Side-chain swaps in an antibody Fv against a DNA methyltransferase

The target is the adenine-specific, site-specific DNA methyltransferase of Actinomyces ruminicola, possibly just one domain of it.

Target sequence: MANQAELGQFFTPTAVARIMADLVHLPASGTLRVLDPGAGSGMLSAAVVDRVRRERPDVQVSVTAVELDQRLWPVLADTLADCAAESGVRTSLVKSDFVQWALHTDERFDVVIQNPPYHKKGVSILVPVGGG

Starting heavy and light chains, each numbered sequentially: VH: QVQLVQSGAEVKKPGASVKVSCKASGYTSGDYFIHWVRQAPGQGLEWIGEFFIAKSKTNYNEKFKSKATMTVDTSTNTAYMELSSLRSEDTAVYYCASSLADSSFGQLEYWGQGTLVTVSS VL: DIQMTQSPSSLSASVGDRVTITCSASSSIQYLYWYQQKPGKAPKLLIYDASNLQSGVPSRFSGSGSGTDYTFTISSLQPEDIATYYCQQYNLGRYTFGQGTKVEIK

Computed backbone of the complex, before any changes:
């Protein structure tokens, strides 16, 4: 928590978000249900939506973005609204702690997207949540 | 509760235009769509287009792109559809409908009462 | 655009009868809805996502199907069910209604 301002200067730039979205397995048809459990400003979610719209125009996308920090809600909501303006995209903003929300949800997802903390070296791990 | 209340019936001559209104209440944000649907007398339902309130984004049925113009006044939460160059085949009841932009796709959940537009010489 | 064909165009049945309406899509769809429109009234959503009852809709109404073929059923027709029923699909920003099925009481 201390000195997070210096570490927080390293955002997920648009180019990095696109690279991480490129790791997602896209279905050939149907609906891709995406969970973004620490959505932040929504850059990863937006990158996945953009990739689906470009590469799989026959696939519909549902994004559930979870964010606890109320300071981020306005920018996240705006990002999600931009996504939802595209045909075949729907978004939901969950104003909650992810663990608290996950304990009470029956929603199912095809993919979970998240970005590791900056000072951990490595590639973002995108792990599908199978079956829903 | 969501309610959609439309303007009253209109009688127009061929070549004129008409603007139908749909006042929405009960939404707490702009994350919803307003749709327009027409029904000619004795006929089925035909989707005209949708307007996404949050981003002022329109999506028209190609059949209606040159006929209908959808706008919204966010200060009054009122959607409008203007029909131009009216012809007798434009005689119909015009409905507005709405849906949320959440994870659900494509349902027309709430409906206005309809506005009859009659085009006669 | 995806075409939606309902069958039959109209039907007449007795109170208590089981009524079945079908809706066929010209290609596979994922999102299908059923609406009831009583004479002189706006349509009302009954079934969402092919099989889920909208809140407040009586349980005698049901829906099923997937792909191109969908079915709407009234298990025991009631006098207040006189209406025209419509299916509607959604795909990637496109909305298409079936032509409607008029249901009457004998």

All structures and binding outcomes here are computed predictions, not measurements.

What happens on swapping light leucine 92 to asparagine, in CDR-L3?

Result: The swap is expected to hurt greatly, so the starting design stays the running best. Leu92 rests against target Pro57, Asp58 and Gln60, and its backbone hydrogen bonds to Gln60. The mutant cannot be placed reliably on the target. Asparagine is similar in size but polar, which suggests that nonpolar packing matters here.

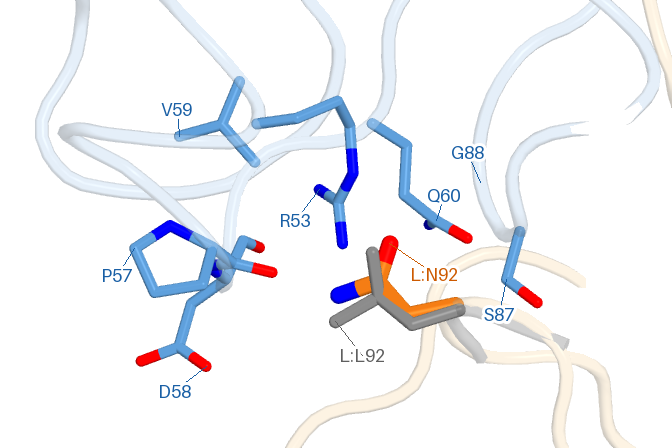
Light leucine 92 (gray) to asparagine (orange), overlaid on the earlier pose, with target Pro57, Asp58 and Gln60 (blue). Throughout, dashed lines are the polar contacts of just the one model drawn; the description keeps to bonds found in a majority of the models.

How does heavy phenylalanine 105 to histidine, in CDR-H3, fare?

Result: This mutant is far inferior by the score and is dropped. Phe105 lies across target Gln60, Val61, Gly88, Val89 and Arg90, whereas histidine yields no trustworthy complex. Its smaller, more polar ring probably covers this patch poorly.

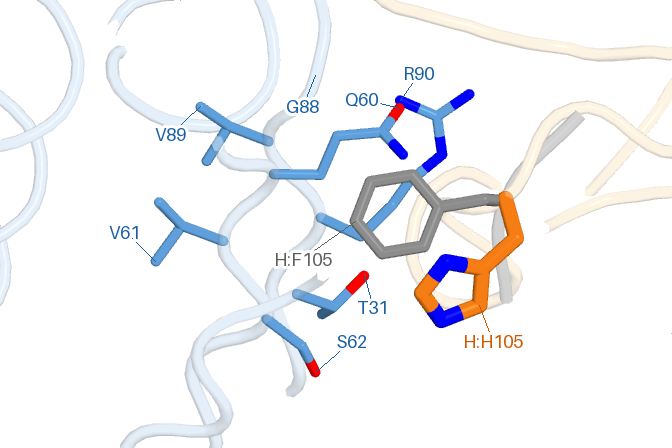
Heavy phenylalanine 105 to histidine, overlaid on the earlier pose, with target Gln60, Val61, Val89 and Arg90.

What follows from light glutamine 30 to tyrosine, in CDR-L1?

Result: The prediction is essentially unchanged, and glutamine stays. Tyrosine keeps the packing against target Gly30 but gives up the hydrogen bond to target Thr31, while light Asn91 gains one to target Gln60. The loss and gain may cancel.

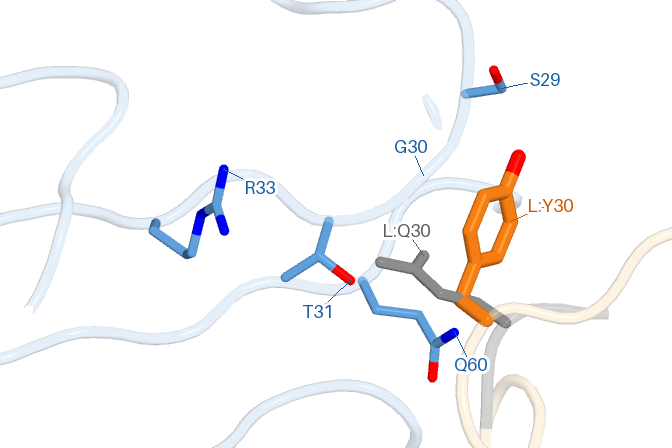
Light glutamine 30 to tyrosine, with target Gly30, Thr31 and Gln60.

What does heavy phenylalanine 105 to glutamate do?

Result: It is expected to hurt badly and is not kept. The ring's broad contact gives way to an uncertain binding arrangement. Although target Arg90 offers a positive charge nearby, an acid apparently cannot replace a large nonpolar surface, in keeping with the histidine mutant.

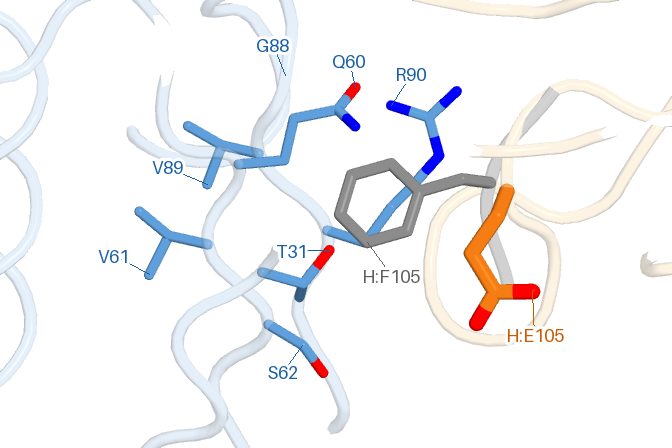
Heavy phenylalanine 105 to glutamate, overlaid on the earlier pose, with target Val61, Val89 and Arg90.

How does heavy serine 104 to arginine, in CDR-H3, compare with the running best?

Result: The two are about level by the score, so serine remains. Ser104 only grazes target Arg90, and arginine finds no lasting partner on the target, though light Tyr95 gains a hydrogen bond to Arg90. Position 104 seems to contribute little directly.

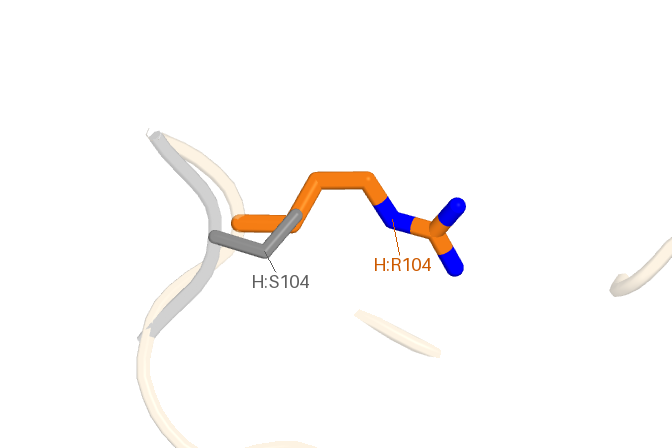
Heavy serine 104 to arginine, with no target residue near enough to draw.

What is the effect of heavy phenylalanine 52 to valine, in CDR-H2?

Result: By the score the mutant is far inferior, and it is set aside. Phe52 covers Ala81, Ala84 and Ala85 on a target helix; with valine, the model settles on no dependable placement. Alanines barely protrude, so reaching them probably takes a large side chain as well as a nonpolar one.

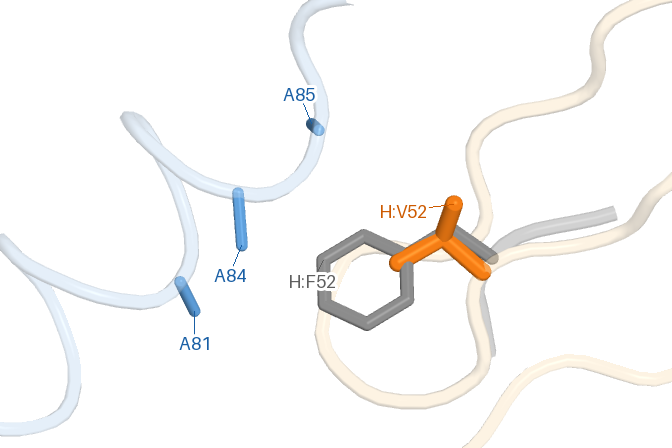
Heavy phenylalanine 52 to valine, with target Ala81, Ala84 and Ala85.

What comes of light tyrosine 31 to glycine, in CDR-L1?

Result: This swap is expected to hurt severely and is discarded. Tyr31 hydrogen bonds to target Thr31 and leans on target Gln60, while the mutant's position on the target is uncertain. Glycine removes the side chain altogether and may also loosen the loop.

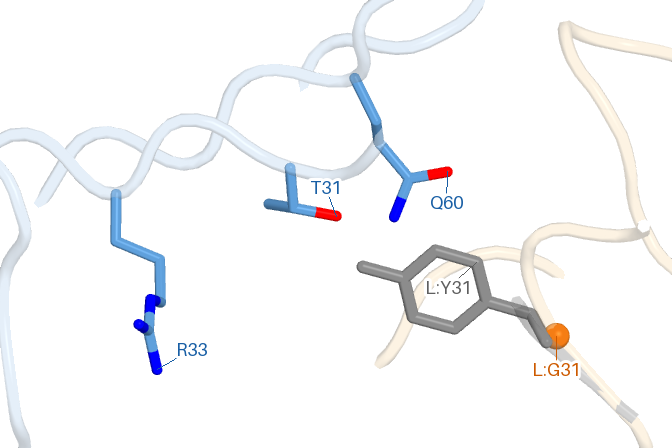
Light tyrosine 31 to glycine, with target Thr31, Arg33 and Gln60.

How does light leucine 92 to glycine turn out?

Result: It is far inferior by the score, leaving the starting design in place. No reliable complex emerges. Glycine could in principle still make the backbone hydrogen bond to target Gln60, so, as with asparagine, the likely loss is leucine's packing against target Pro57, Asp58 and Gln60.

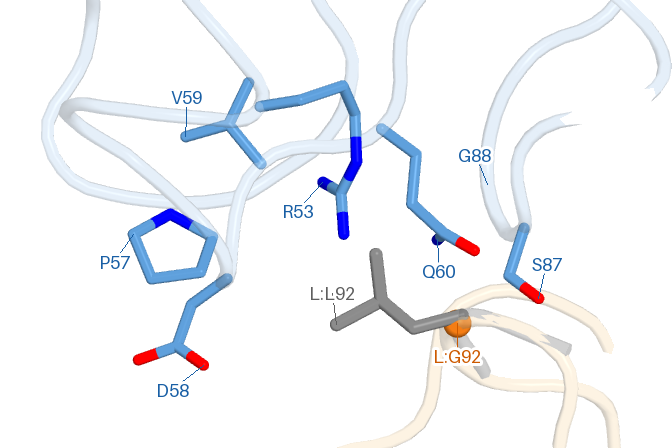
Light leucine 92 to glycine, overlaid on the earlier pose, with target Pro57, Asp58 and Gln60.

What happens with heavy alanine 101 to valine, in CDR-H3?

Result: The swap is expected to help, and this mutant becomes the running best. Ala101 makes a backbone-to-backbone hydrogen bond with Thr91, on a target strand. Valine only brushes target Ala84, Arg90 and Thr91, and light Tyr31 loses its packing against target Gln60. These contacts do not explain the gain. One possibility is that valine's preference for an extended backbone suits a loop lying beside a strand.

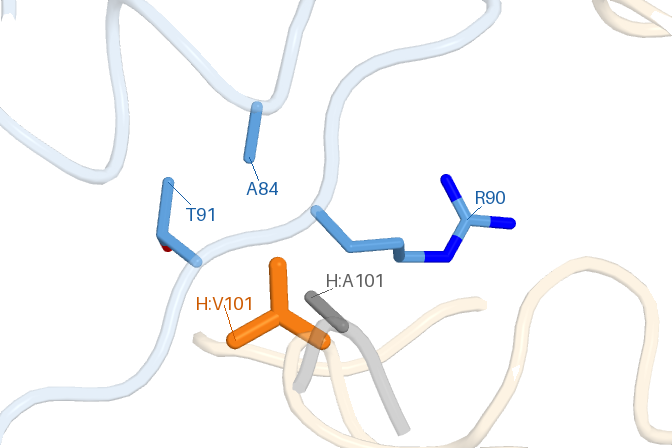
Heavy alanine 101 to valine, with target Ala84, Arg90 and Thr91.

With heavy Val101 in place, what does light tyrosine 31 to asparagine do?

Result: The mutant is superior by the score and is carried forward. Tyrosine's hydrogen bond to target Thr31 is replaced by one from asparagine to target Gln60. Heavy Phe105 extends its packing to target Thr31 and Ser62, and light Gln30 gains a hydrogen bond to the backbone of target Asp58. Taken with the glycine mutant, this suggests that the position needs a hydrogen-bonding side chain, and that a compact one lets its neighbours settle closer.

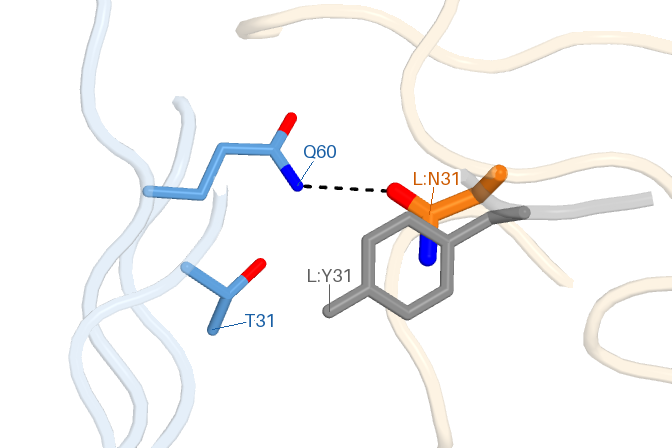
Light tyrosine 31 to asparagine, with target Thr31 and Gln60.

How does light glycine 93 to alanine, in CDR-L3, fare?

Result: Alanine is expected to hurt greatly, so glycine stays. Gly93 just skims target Ser87 and Gly88, yet the mutant cannot be positioned with confidence. Such light contact hardly accounts for the effect. There may be no room for a methyl group, or the loop may need backbone angles that favor glycine.

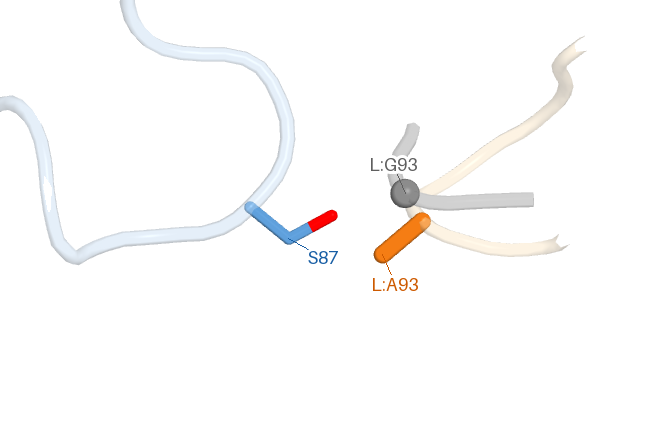
Light glycine 93 to alanine, with target Ser87.

What follows from light tyrosine 95 to alanine, in the same loop?

Result: This mutant is inferior by the score and is not kept. Tyr95 has only a glancing contact with target Arg90, and alanine has no consistent one. Elsewhere, heavy Lys57 loses its hydrogen bond to the target Ala85 backbone, heavy Phe105 leaves target Thr31, and light Tyr90 leaves target Gln60. New hydrogen bonds, from heavy Asn59 to target Ser87 and from light Tyr90 to target Arg90, apparently do not compensate. Changes across both chains suggest that Tyr95 braces the binding loops.

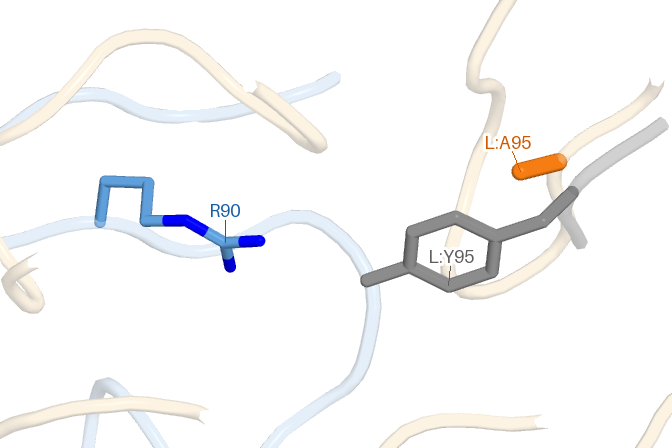
Light tyrosine 95 to alanine, with target Arg90.

What is the effect of light leucine 92 to isoleucine?

Result: It is expected to help, giving a new running best. Isoleucine retains leucine's packing against target Asp58 and Gln60 and the backbone hydrogen bond to Gln60, and also reaches target Ser87. Unlike asparagine or glycine it preserves nonpolar bulk, and its different branching seems to fit better between the target's loops.

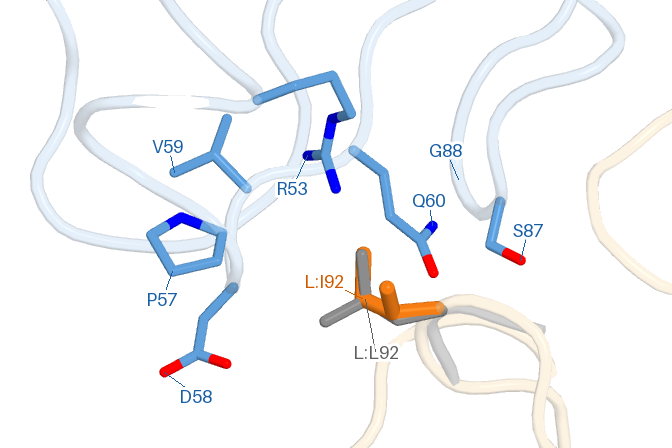
Light leucine 92 to isoleucine, with target Asp58, Gln60 and Ser87.

How does light glutamine 30 to serine compare?

Result: The swap is about neutral by the score, and glutamine is retained. Contacts with target Gly30 and Thr31 are exchanged for a hydrogen bond to target Gln60. Since tyrosine is also tolerated, this position appears undemanding.

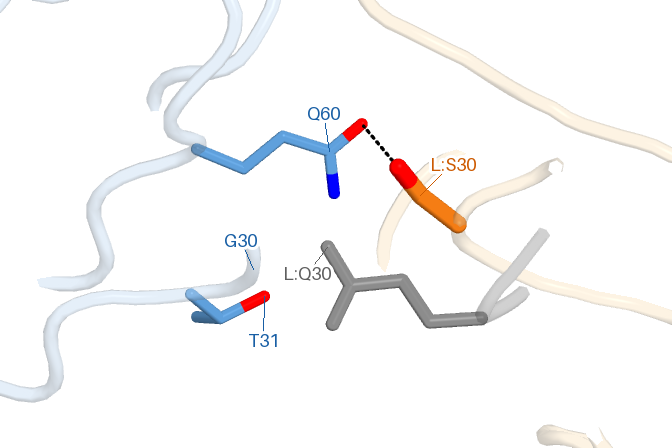
Light glutamine 30 to serine, with target Gly30, Thr31 and Gln60.

The best design overall combines heavy alanine 101 to valine, light tyrosine 31 to asparagine and light leucine 92 to isoleucine. It is far superior to the start by the score, and its interface is confidently predicted.

Final sequence: VH: QVQLVQSGAEVKKPGASVKVSCKASGYTSGDYFIHWVRQAPGQGLEWIGEFFIAKSKTNYNEKFKSKATMTVDTSTNTAYMELSSLRSEDTAVYYCASSLVDSSFGQLEYWGQGTLVTVSS VL: DIQMTQSPSSLSASVGDRVTITCSASSSIQNLYWYQQKPGKAPKLLIYDASNLQSGVPSRFSGSGSGTDYTFTISSLQPEDIATYYCQQYNIGRYTFGQGTKVEIK

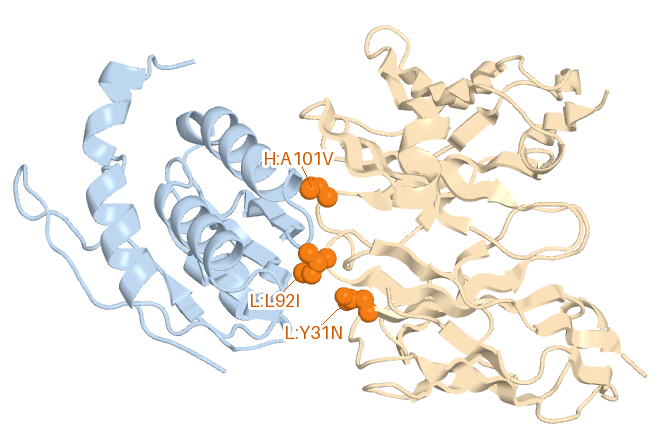
The final complex, with the target pale blue, the binder pale orange and side chains that differ from the start as orange spheres.

Against this target, the predictions favor large nonpolar rings on the heavy chain: Phe105 over the target strands around Val61 and Val89, and Phe52 on the helix alanines. They prefer valine to alanine at heavy 101, whose backbone again hydrogen bonds to target Thr91 in the final model. Around target Gln60, they favor a compact hydrogen-bonding side chain at light 31 and a branched nonpolar one at light 92, with asparagine and isoleucine the best of those tried.

Other modelled contacts are untested by swaps. Heavy Lys55 forms salt bridges with target Asp78 and Asp82, and heavy Lys57 and light Tyr90 hydrogen bond to the target backbone at Ala85 and Gly88, respectively. Heavy Phe33 lies against target Arg90, and heavy Asp102 against target Ser92.

The predictions leave latitude at light 30 and heavy 104. They disfavor polar replacements at heavy 105 or light 92, shrinking heavy 52, and glycine at light 31 or 92. They also favor keeping light Gly93 and Tyr95, even though both make little direct contact with the target.